Engineer: The target is a bacterial DUF4287 domain-containing protein.

Target sequence: MTLSISETAVVKGTGQPWSHWQSWLHSIHASELTHKEIASKLAEQPGISGWWAQMLAVQFEQSIGRRVAGQDCSGSFSVSVSKTLGGSMDDALACWQQLVQGCTDFSDIAISRGPDISSTEKWRYWRCGLADGSRVNINIYQKSPDKASLTVQHDKLESSEQVEHWRAYWKERLKTLNT

Starting binder: QNDDDEFDKVSIYIQDKYHDEAIEFIKIVEDDDDDDDDDDDDDDDDDEIDKALELPNIILGDMVYEFYKNFVNQ

Predicted complex (target, then binder):
């Protein structure tokens, strides 16, 4: 089974390798449980946060074929493409806004809602909806004092084919994004 | 329209609530790449990082969807 989650990240986040959690999940017959039940039982384990319970549950469900890569619990697909930019997360947001200034569509799919900009202390967001019902989320955080991470998260997609189309589109579009 | 606005509010709330874990996971993945700041040629290291970040975003989306569904369905 091909894992989508980093082995190093699993050890750092849970104190145990993936092989430990895979064996444990099989021992409790997790293949017969719902996602919520799997995550709940994982969260009861020593040292497992609610976040890591979700990570391990999704990885297990992918490993047994209950989830296709990129698929969420609603059955929809998403894709993420990131770029690291110099400067602050406010600089990155401004750079993104310049890149998309005047756009009425992405890949000939019209922007039907937004864009909307919002923020928290540590995040900057730019979001819109497309005419096909999908959503485009730009999530920005301060990676280090002089670098920001900008991620395009495109969700509510209908198929794996759409995932690959939008992955290629966003990778190309982000090549020209510079601070 | 109102449903989309409420979904966006829930999304921001979940991001803020789980922000430390999501950032720490992303940092672990980026440190595993362990590439210095040399010139980019044309390798696939960015593709591996993008794939690794998909899981955090799926999980955040799952959390947002489950929270919103419970809110709406009572």
């Amino acid at each position: 089974m091909t894992l989508s989650i980093s082995e190093t990240a699993v050890v750092k986040g849970t104190g145990q390798p993936w092989s430990h959690w895979q064996s444990w999940l099989h021992s409790i017959h997790a293949s017969e449980l719902t996602h919520k039940e799997i995550a709940s039982k994982l969260a009861e384990q020593p040292g497992i946060s609610g976040w890591w319970a979700q990570m391990l549950a999704v990885q297990f469900e992918q490993s047994i074929g209950r989830r296709v890569a990129g698929q969420d619990c609603s059955g929809s697909f998403s894709v993420s493409v990131s770029k690291t930019l110099g400067g602050s997360m406010d600089d990155a947001l401004a750079c993104w806004q310049q890149l998309v200034q005047g756009c009425t569509d992405f890949s000939d799919i019209a922007i039907s809602r937004g864009p909307d900009i919002s923020s928290t202390e540590k995040w900057r967001y730019w979001r819109c909806g497309l005419a096909d019902g999908s959503r485009v989320n730009i999530n920005i955080y301060q990676k280090s004092p002089d670098k920001a991470s900008l991620t395009v998260q495109h969700d509510k997609l209908e198929s794996s084919e759409q995932v690959e189309h939008w992955r290629a589109y966003w990778k190309e579009r982000l090549k020209t994004l510079n601070t | 329209q109102n449903d989309d606005d409420e979904f966006d509010k829930v999304s921001i709330y979940i991001q803020d609530k789980y922000h430390d874990e999501a950032i720490e996971f992303i940092k672990i993945v980026e440190d595993d790449d362990d590439d210095d700041d040399d010139d980019d040629d044309d390798d696939d290291d960015d593709d591996e990082i993008d794939k690794a970040l998909e899981l955090p975003n799926i999980i955040l989306g799952d959390m947002v969807y489950e929270f919103y569904k419970n809110f709406v369905n009572q």

Analyst: Nothing here is measured in a lab; structures and outcomes alike are computed predictions.

Engineer: Could F25→Y, in the binder's first helix, cost it some grip?

Analyst: No, the predicted grip tightens. The ring still rests against target A9, W52 and M55, and now also meets S6, hydrogen-bonding to its backbone. The added hydroxyl probably anchors a ring that already fits. This design becomes the parent.

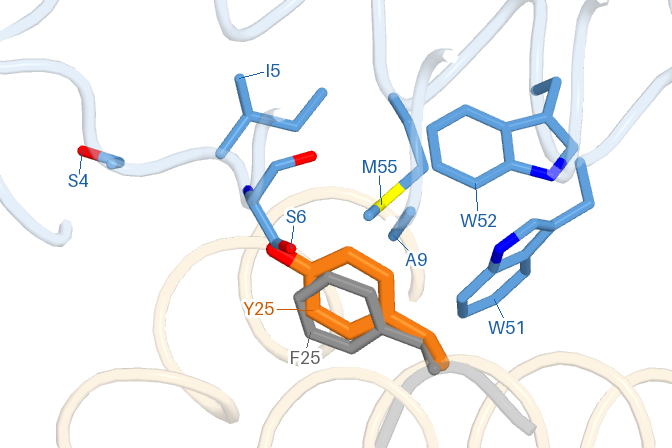
F25→Y near target S6, A9, W52 and M55, with the old side chain gray, the new one orange and target residues blue. In every panel, a dashed line is a polar contact in that particular model; a bond that most other predictions lack is treated as absent in the text.

Engineer: Is complex formation favoured or disfavoured by L55→Y, in the second helix?

Analyst: Disfavoured, in the prediction, so the parent stays. Tyrosine keeps leucine's contacts with target I5, M55 and V58, reaches L3 and hydrogen-bonds to Q59. Those additions don't explain the decline.

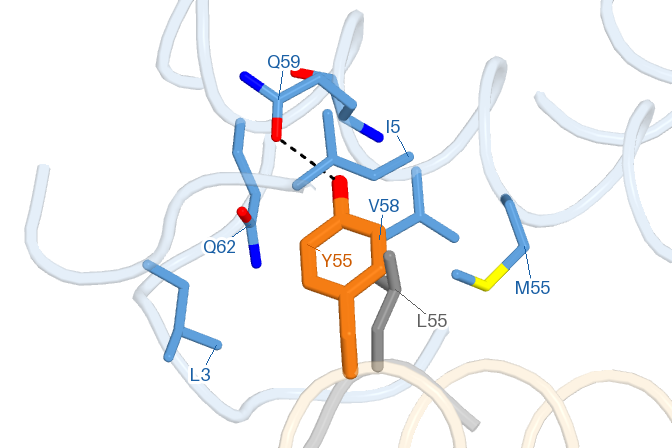
L55→Y near target L3, I5, M55, V58 and Q59.

Engineer: Can H19→N, in the first helix, be regarded as beneficial?

Analyst: No, it is predicted to be inconsequential and is not kept. Asparagine still touches target W123 but loses histidine's hydrogen bond to it, suggesting that bond is dispensable.

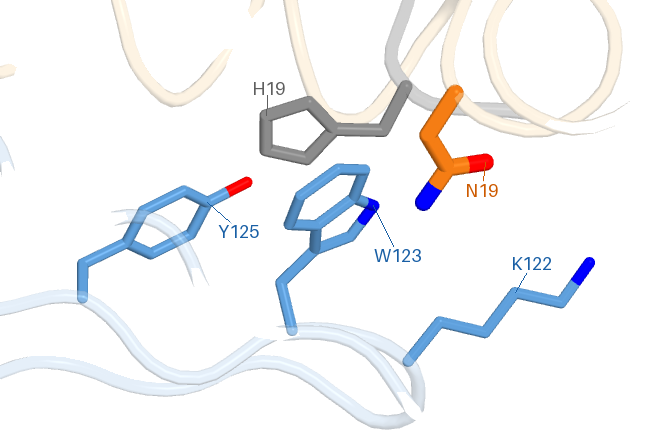
H19→N near target K122, W123 and Y125.

Engineer: Quick question: does Y25→L/E30→W/I58→D improve binding?

Analyst: No, predicted binding is far worse, and all three are dropped. The model cannot place this binder reliably, so its new contacts are unknown. In the parent, Y25 hydrogen-bonds to target S6, E30 pairs with target K143, and I58 lies against target V58 and G70. Losing a hydroxyl, breaking a salt bridge or putting charge at a nonpolar contact could each hurt.

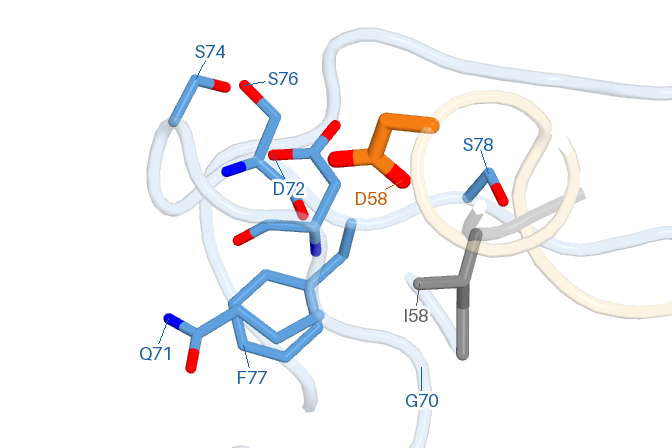
I58→D, laid onto the parent's pose, near target G70, Q71 and D72.

Engineer: Consider L53→Y, in the second helix. Does it raise, lower or preserve binding?

Analyst: It raises predicted binding and is carried forward. Leucine touched only target T151; tyrosine hydrogen-bonds to it and also reaches S80. A ring with a polar tip plausibly suits these hydroxyl-bearing strand residues.

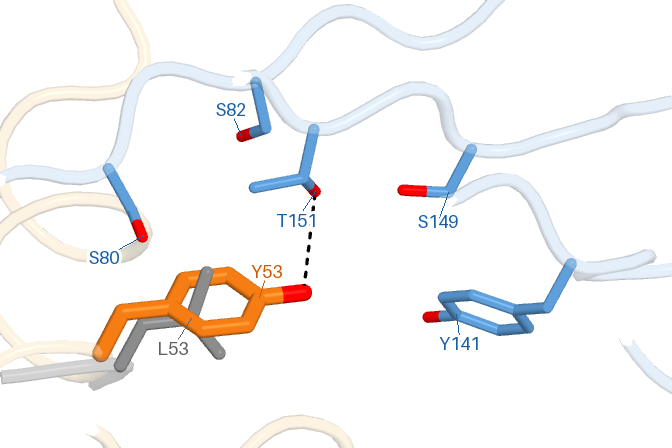
L53→Y near target S80, S82 and T151.

Engineer: How does E21→A/I58→L/Y65→W stack up against the parent?

Analyst: Behind it on predicted binding, so none is kept. Binder A21 still touches target W51. But where isoleucine met target V58, G70, Q71 and D72, leucine meets only D72, and binder W65 leaves target C73 and S74 for K156. A looser fit along that loop may be responsible, though no mutation is isolated.

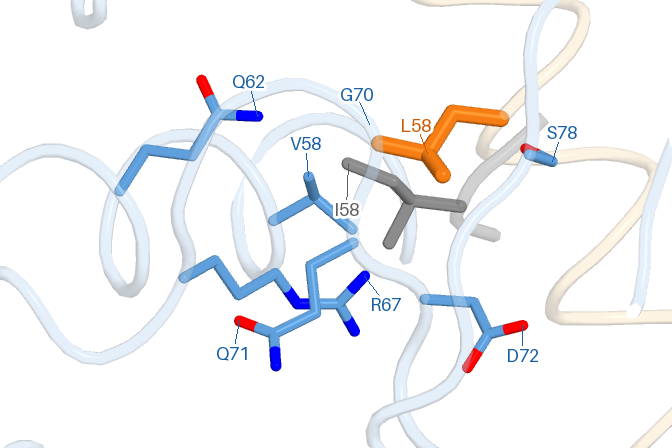
I58→L near target V58, G70, Q71 and D72.

Engineer: Could Y18→F/E30→T/Y65→R cost the binder some grip?

Analyst: Yes, the modelled grip loosens, and the parent stands. Binder F18 stays against target W51, while T30 loses the salt bridge to target K143. Binder R65 trades contact with target C73 and S74 for a salt bridge to D72. The new charge pair apparently cannot offset the combined losses.

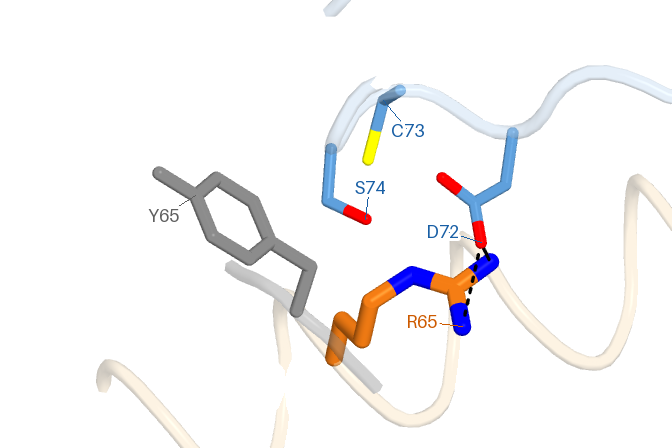
Y65→R near target D72, C73 and S74.

Engineer: Is complex formation favoured or disfavoured by I12→T/Q15→Y/L55→Y?

Analyst: Favoured, in the prediction, and all three are kept. In the first helix, T12 hydrogen-bonds to target R127, which isoleucine merely touched, and meets Y125. Binder Y15 gives up glutamine's bond to R127 but lies against target W123, Y125 and N139, hydrogen-bonding to W123 and N139. Binder Y55 bonds to target Q59 and Q62. Since L55→Y alone hurt an earlier parent, the gain may come from the other two, or Y55 may fit better in this setting.

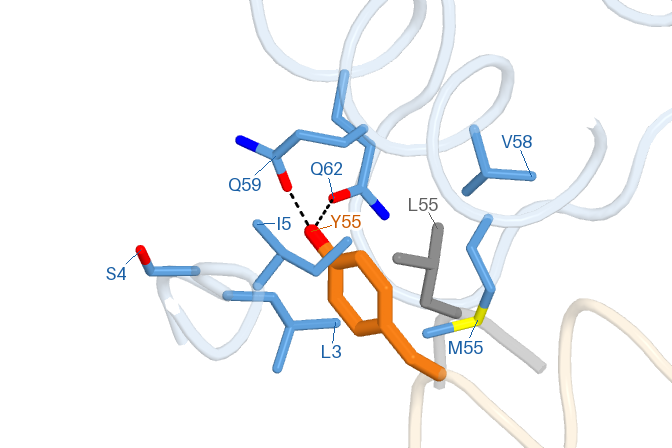
L55→Y near target I5, M55, Q59 and Q62.

Engineer: Can I23→V/P56→V/G61→L be regarded as beneficial?

Analyst: Yes, it is predicted to be beneficial and becomes the parent. Binder V23 and V56 retain the contacts with target Y141 and W51, respectively. Binder L61 reaches target D72 and D155, where glycine had no lasting contact. Replacing proline and glycine may also steady the second helix, but the credit is shared.

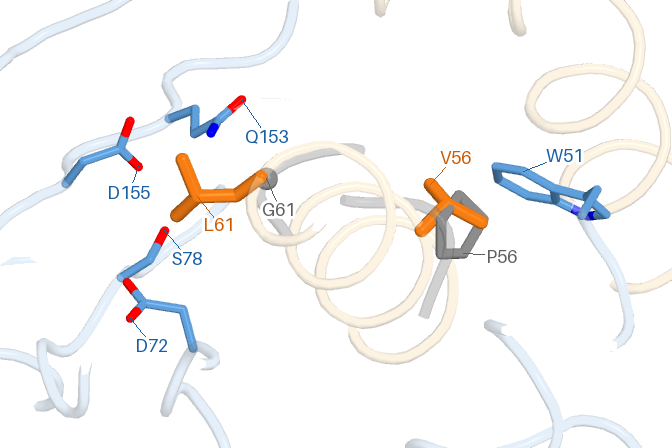
G61→L and P56→V near target W51, D72 and D155.

Engineer: Does Y15→W/D43→E/N57→D make it bind better?

Analyst: No, predicted binding stays about the same, so the parent remains. Binder W15 still covers target W123 and Y125, though tyrosine's current hydrogen bond to Q153 becomes a simple contact. Binder D57 keeps the bond to target S80, and loop position 43 only grazes the target either way. These swaps largely conserve the interactions.

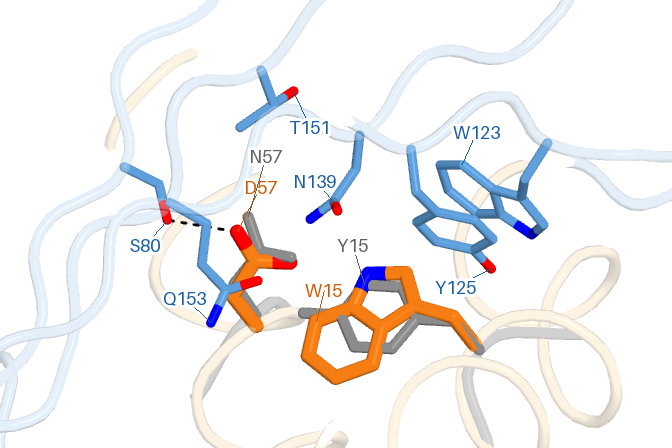
Y15→W and N57→D near target S80, W123, Y125 and Q153.

Engineer: Consider E54→L, in the second helix. Does it raise, lower or preserve binding?

Analyst: It preserves predicted binding and is not adopted. The salt bridge to target R167 gives way to contacts with L3, G70, S78, V79 and S80, perhaps an even trade.

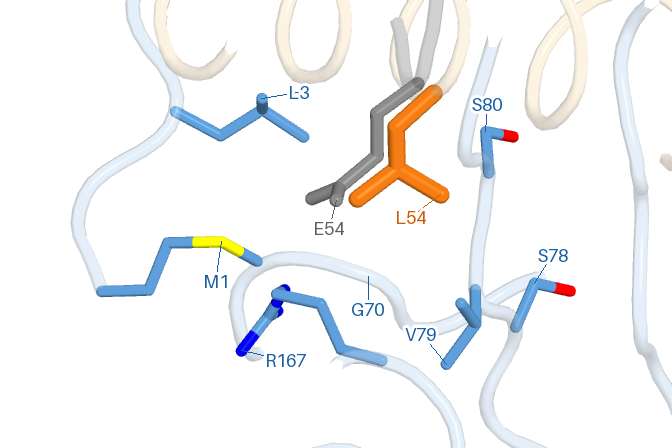
E54→L near target L3, G70, S78, V79, S80 and R167.

Engineer: How does F7→W, in the first helix, compare with the parent?

Analyst: Roughly level in the prediction, so F7 stays. Either ring lies against target R135, as aromatics often do with arginine. Binder D4 and D8 lose their salt bridges to R135 without evident cost.

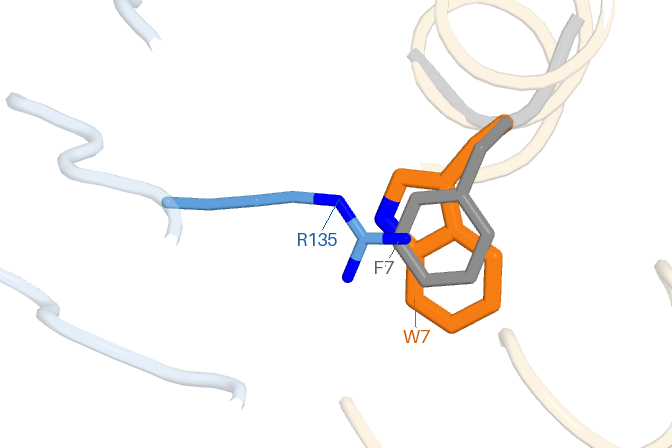
F7→W beside target R135.

Engineer: Could F7→I/Y18→R/D62→N weaken the grip?

Analyst: No, the computed grip is about as before, and the parent is unchanged. Binder I7 still touches target R135, and R18 still touches target W51, so neither seems to need a ring. Binder N62 loses the salt bridge to target R67 but keeps the bond to C73's backbone, which needs no charge.

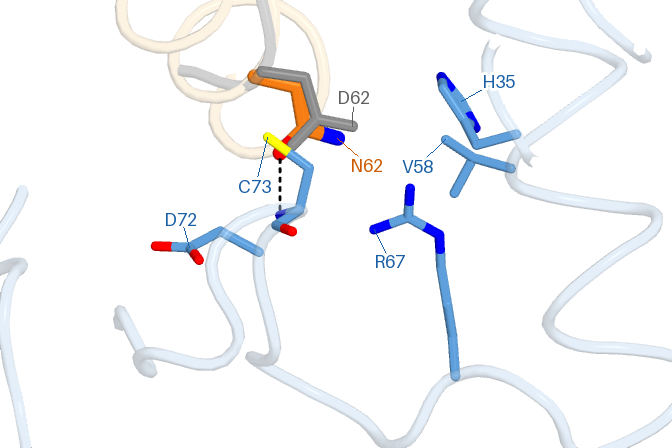
D62→N near target R67, D72 and C73.

Engineer: Is complex formation favoured or disfavoured by I59→V, in the second helix?

Analyst: Neither, in the prediction, so I59 stays. Valine reaches the same target residues, W51, Q54, M55 and V58, suggesting the extra carbon adds little.

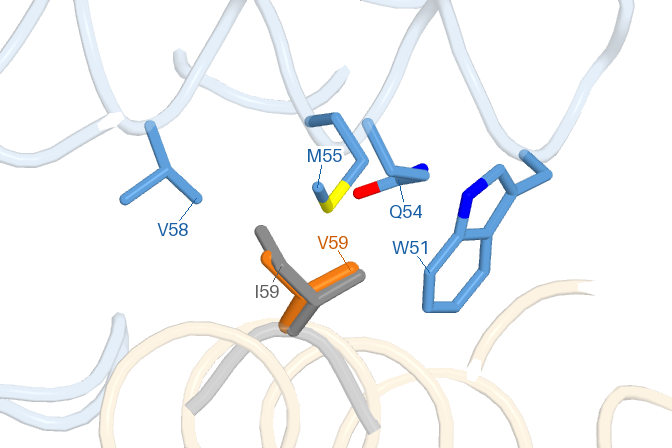
I59→V near target W51, Q54, M55 and V58.

Engineer: Can E21→D, in the first helix, be regarded as beneficial?

Analyst: No, its predicted effect is negligible, and it is left out. Both acids touch target W51, so side-chain length seems unimportant here.

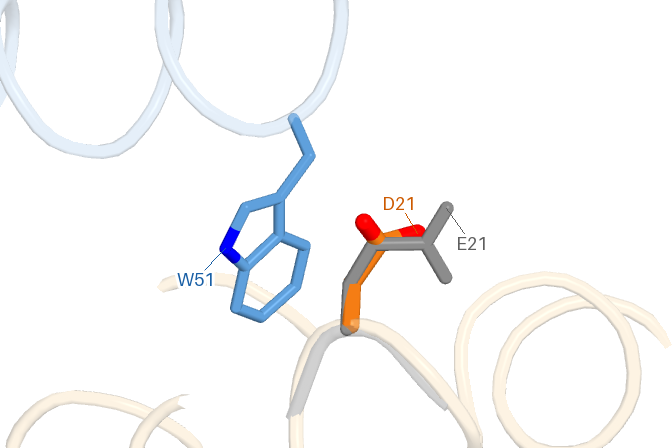
E21→D beside target W51.

Engineer: Does Y25→P/D42→N/Y53→L make it bind better?

Analyst: No, predicted binding is about the same, and the parent is retained. Binder P25 only brushes target A9 and M55, losing the bond to S6. Binder L53 loses tyrosine's hydrogen bonds, by now made to target Y141 and S149. Loop position 42 has no stable contact either way. These losses don't explain a level result; possibly the rest of the interface now compensates for the two tyrosines.

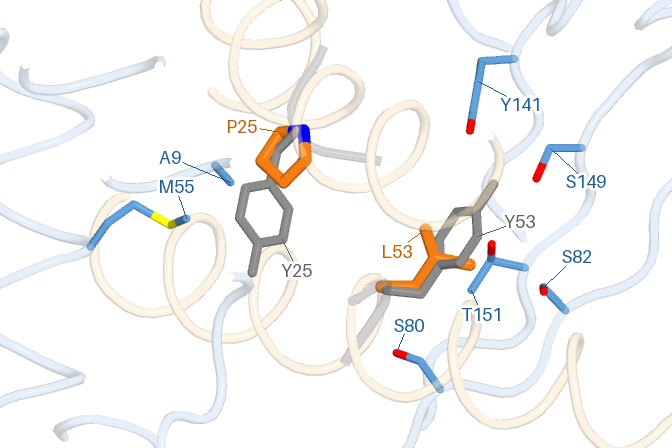
Y25→P and Y53→L near target A9, M55, Y141 and S149.

Engineer: Which design is best overall?

Analyst: The one carrying I12→T/Q15→Y/I23→V/F25→Y/L53→Y/L55→Y/P56→V/G61→L. It is predicted to bind far better than the start, with a confidently modelled interface.

Final binder: QNDDDEFDKVSTYIYDKYHDEAVEYIKIVEDDDDDDDDDDDDDDDDDEIDKAYEYVNIILLDMVYEFYKNFVNQ

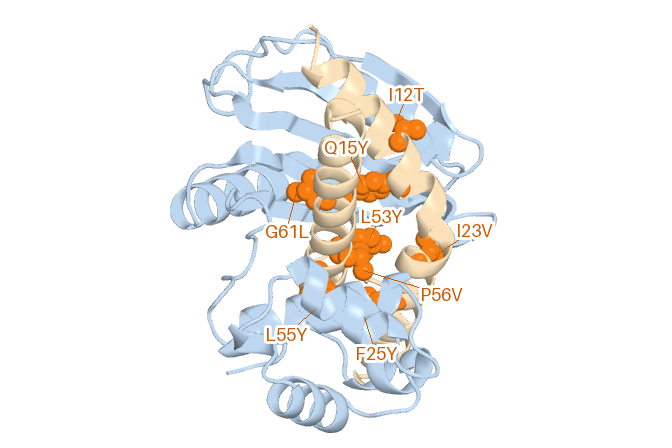
The whole final complex, with the target pale blue, the binder pale orange and side chains that differ from the start as orange spheres.

Engineer: What does this target want from a binder?

Analyst: The predictions favour two helices covering both its helical patch around W51 and M55 and its strand surface around W123 and Y141. On the helical side, they favour nonpolar binder residues at 56 and 59, with tyrosine at 25. On the strands, they favour tyrosine at 53, an aromatic at 15 and a hydrogen-bonding residue at 12. Tyrosines 25 and 53 each help alone, though both later appear replaceable. Support for T12, an aromatic at 15, V56 and L61 comes only from combinations.

Binder I58 and Y65 along the target's G70–S74 loop, and E30 opposite target K143, are best left alone: every design changing them is predicted to bind worse, although always with other mutations present. Binder positions 7, 19, 21 and 54 tolerate the substitutions tried. Avoid choosing a side chain just for extra contacts, since Y55 alone adds them yet lowers predicted binding.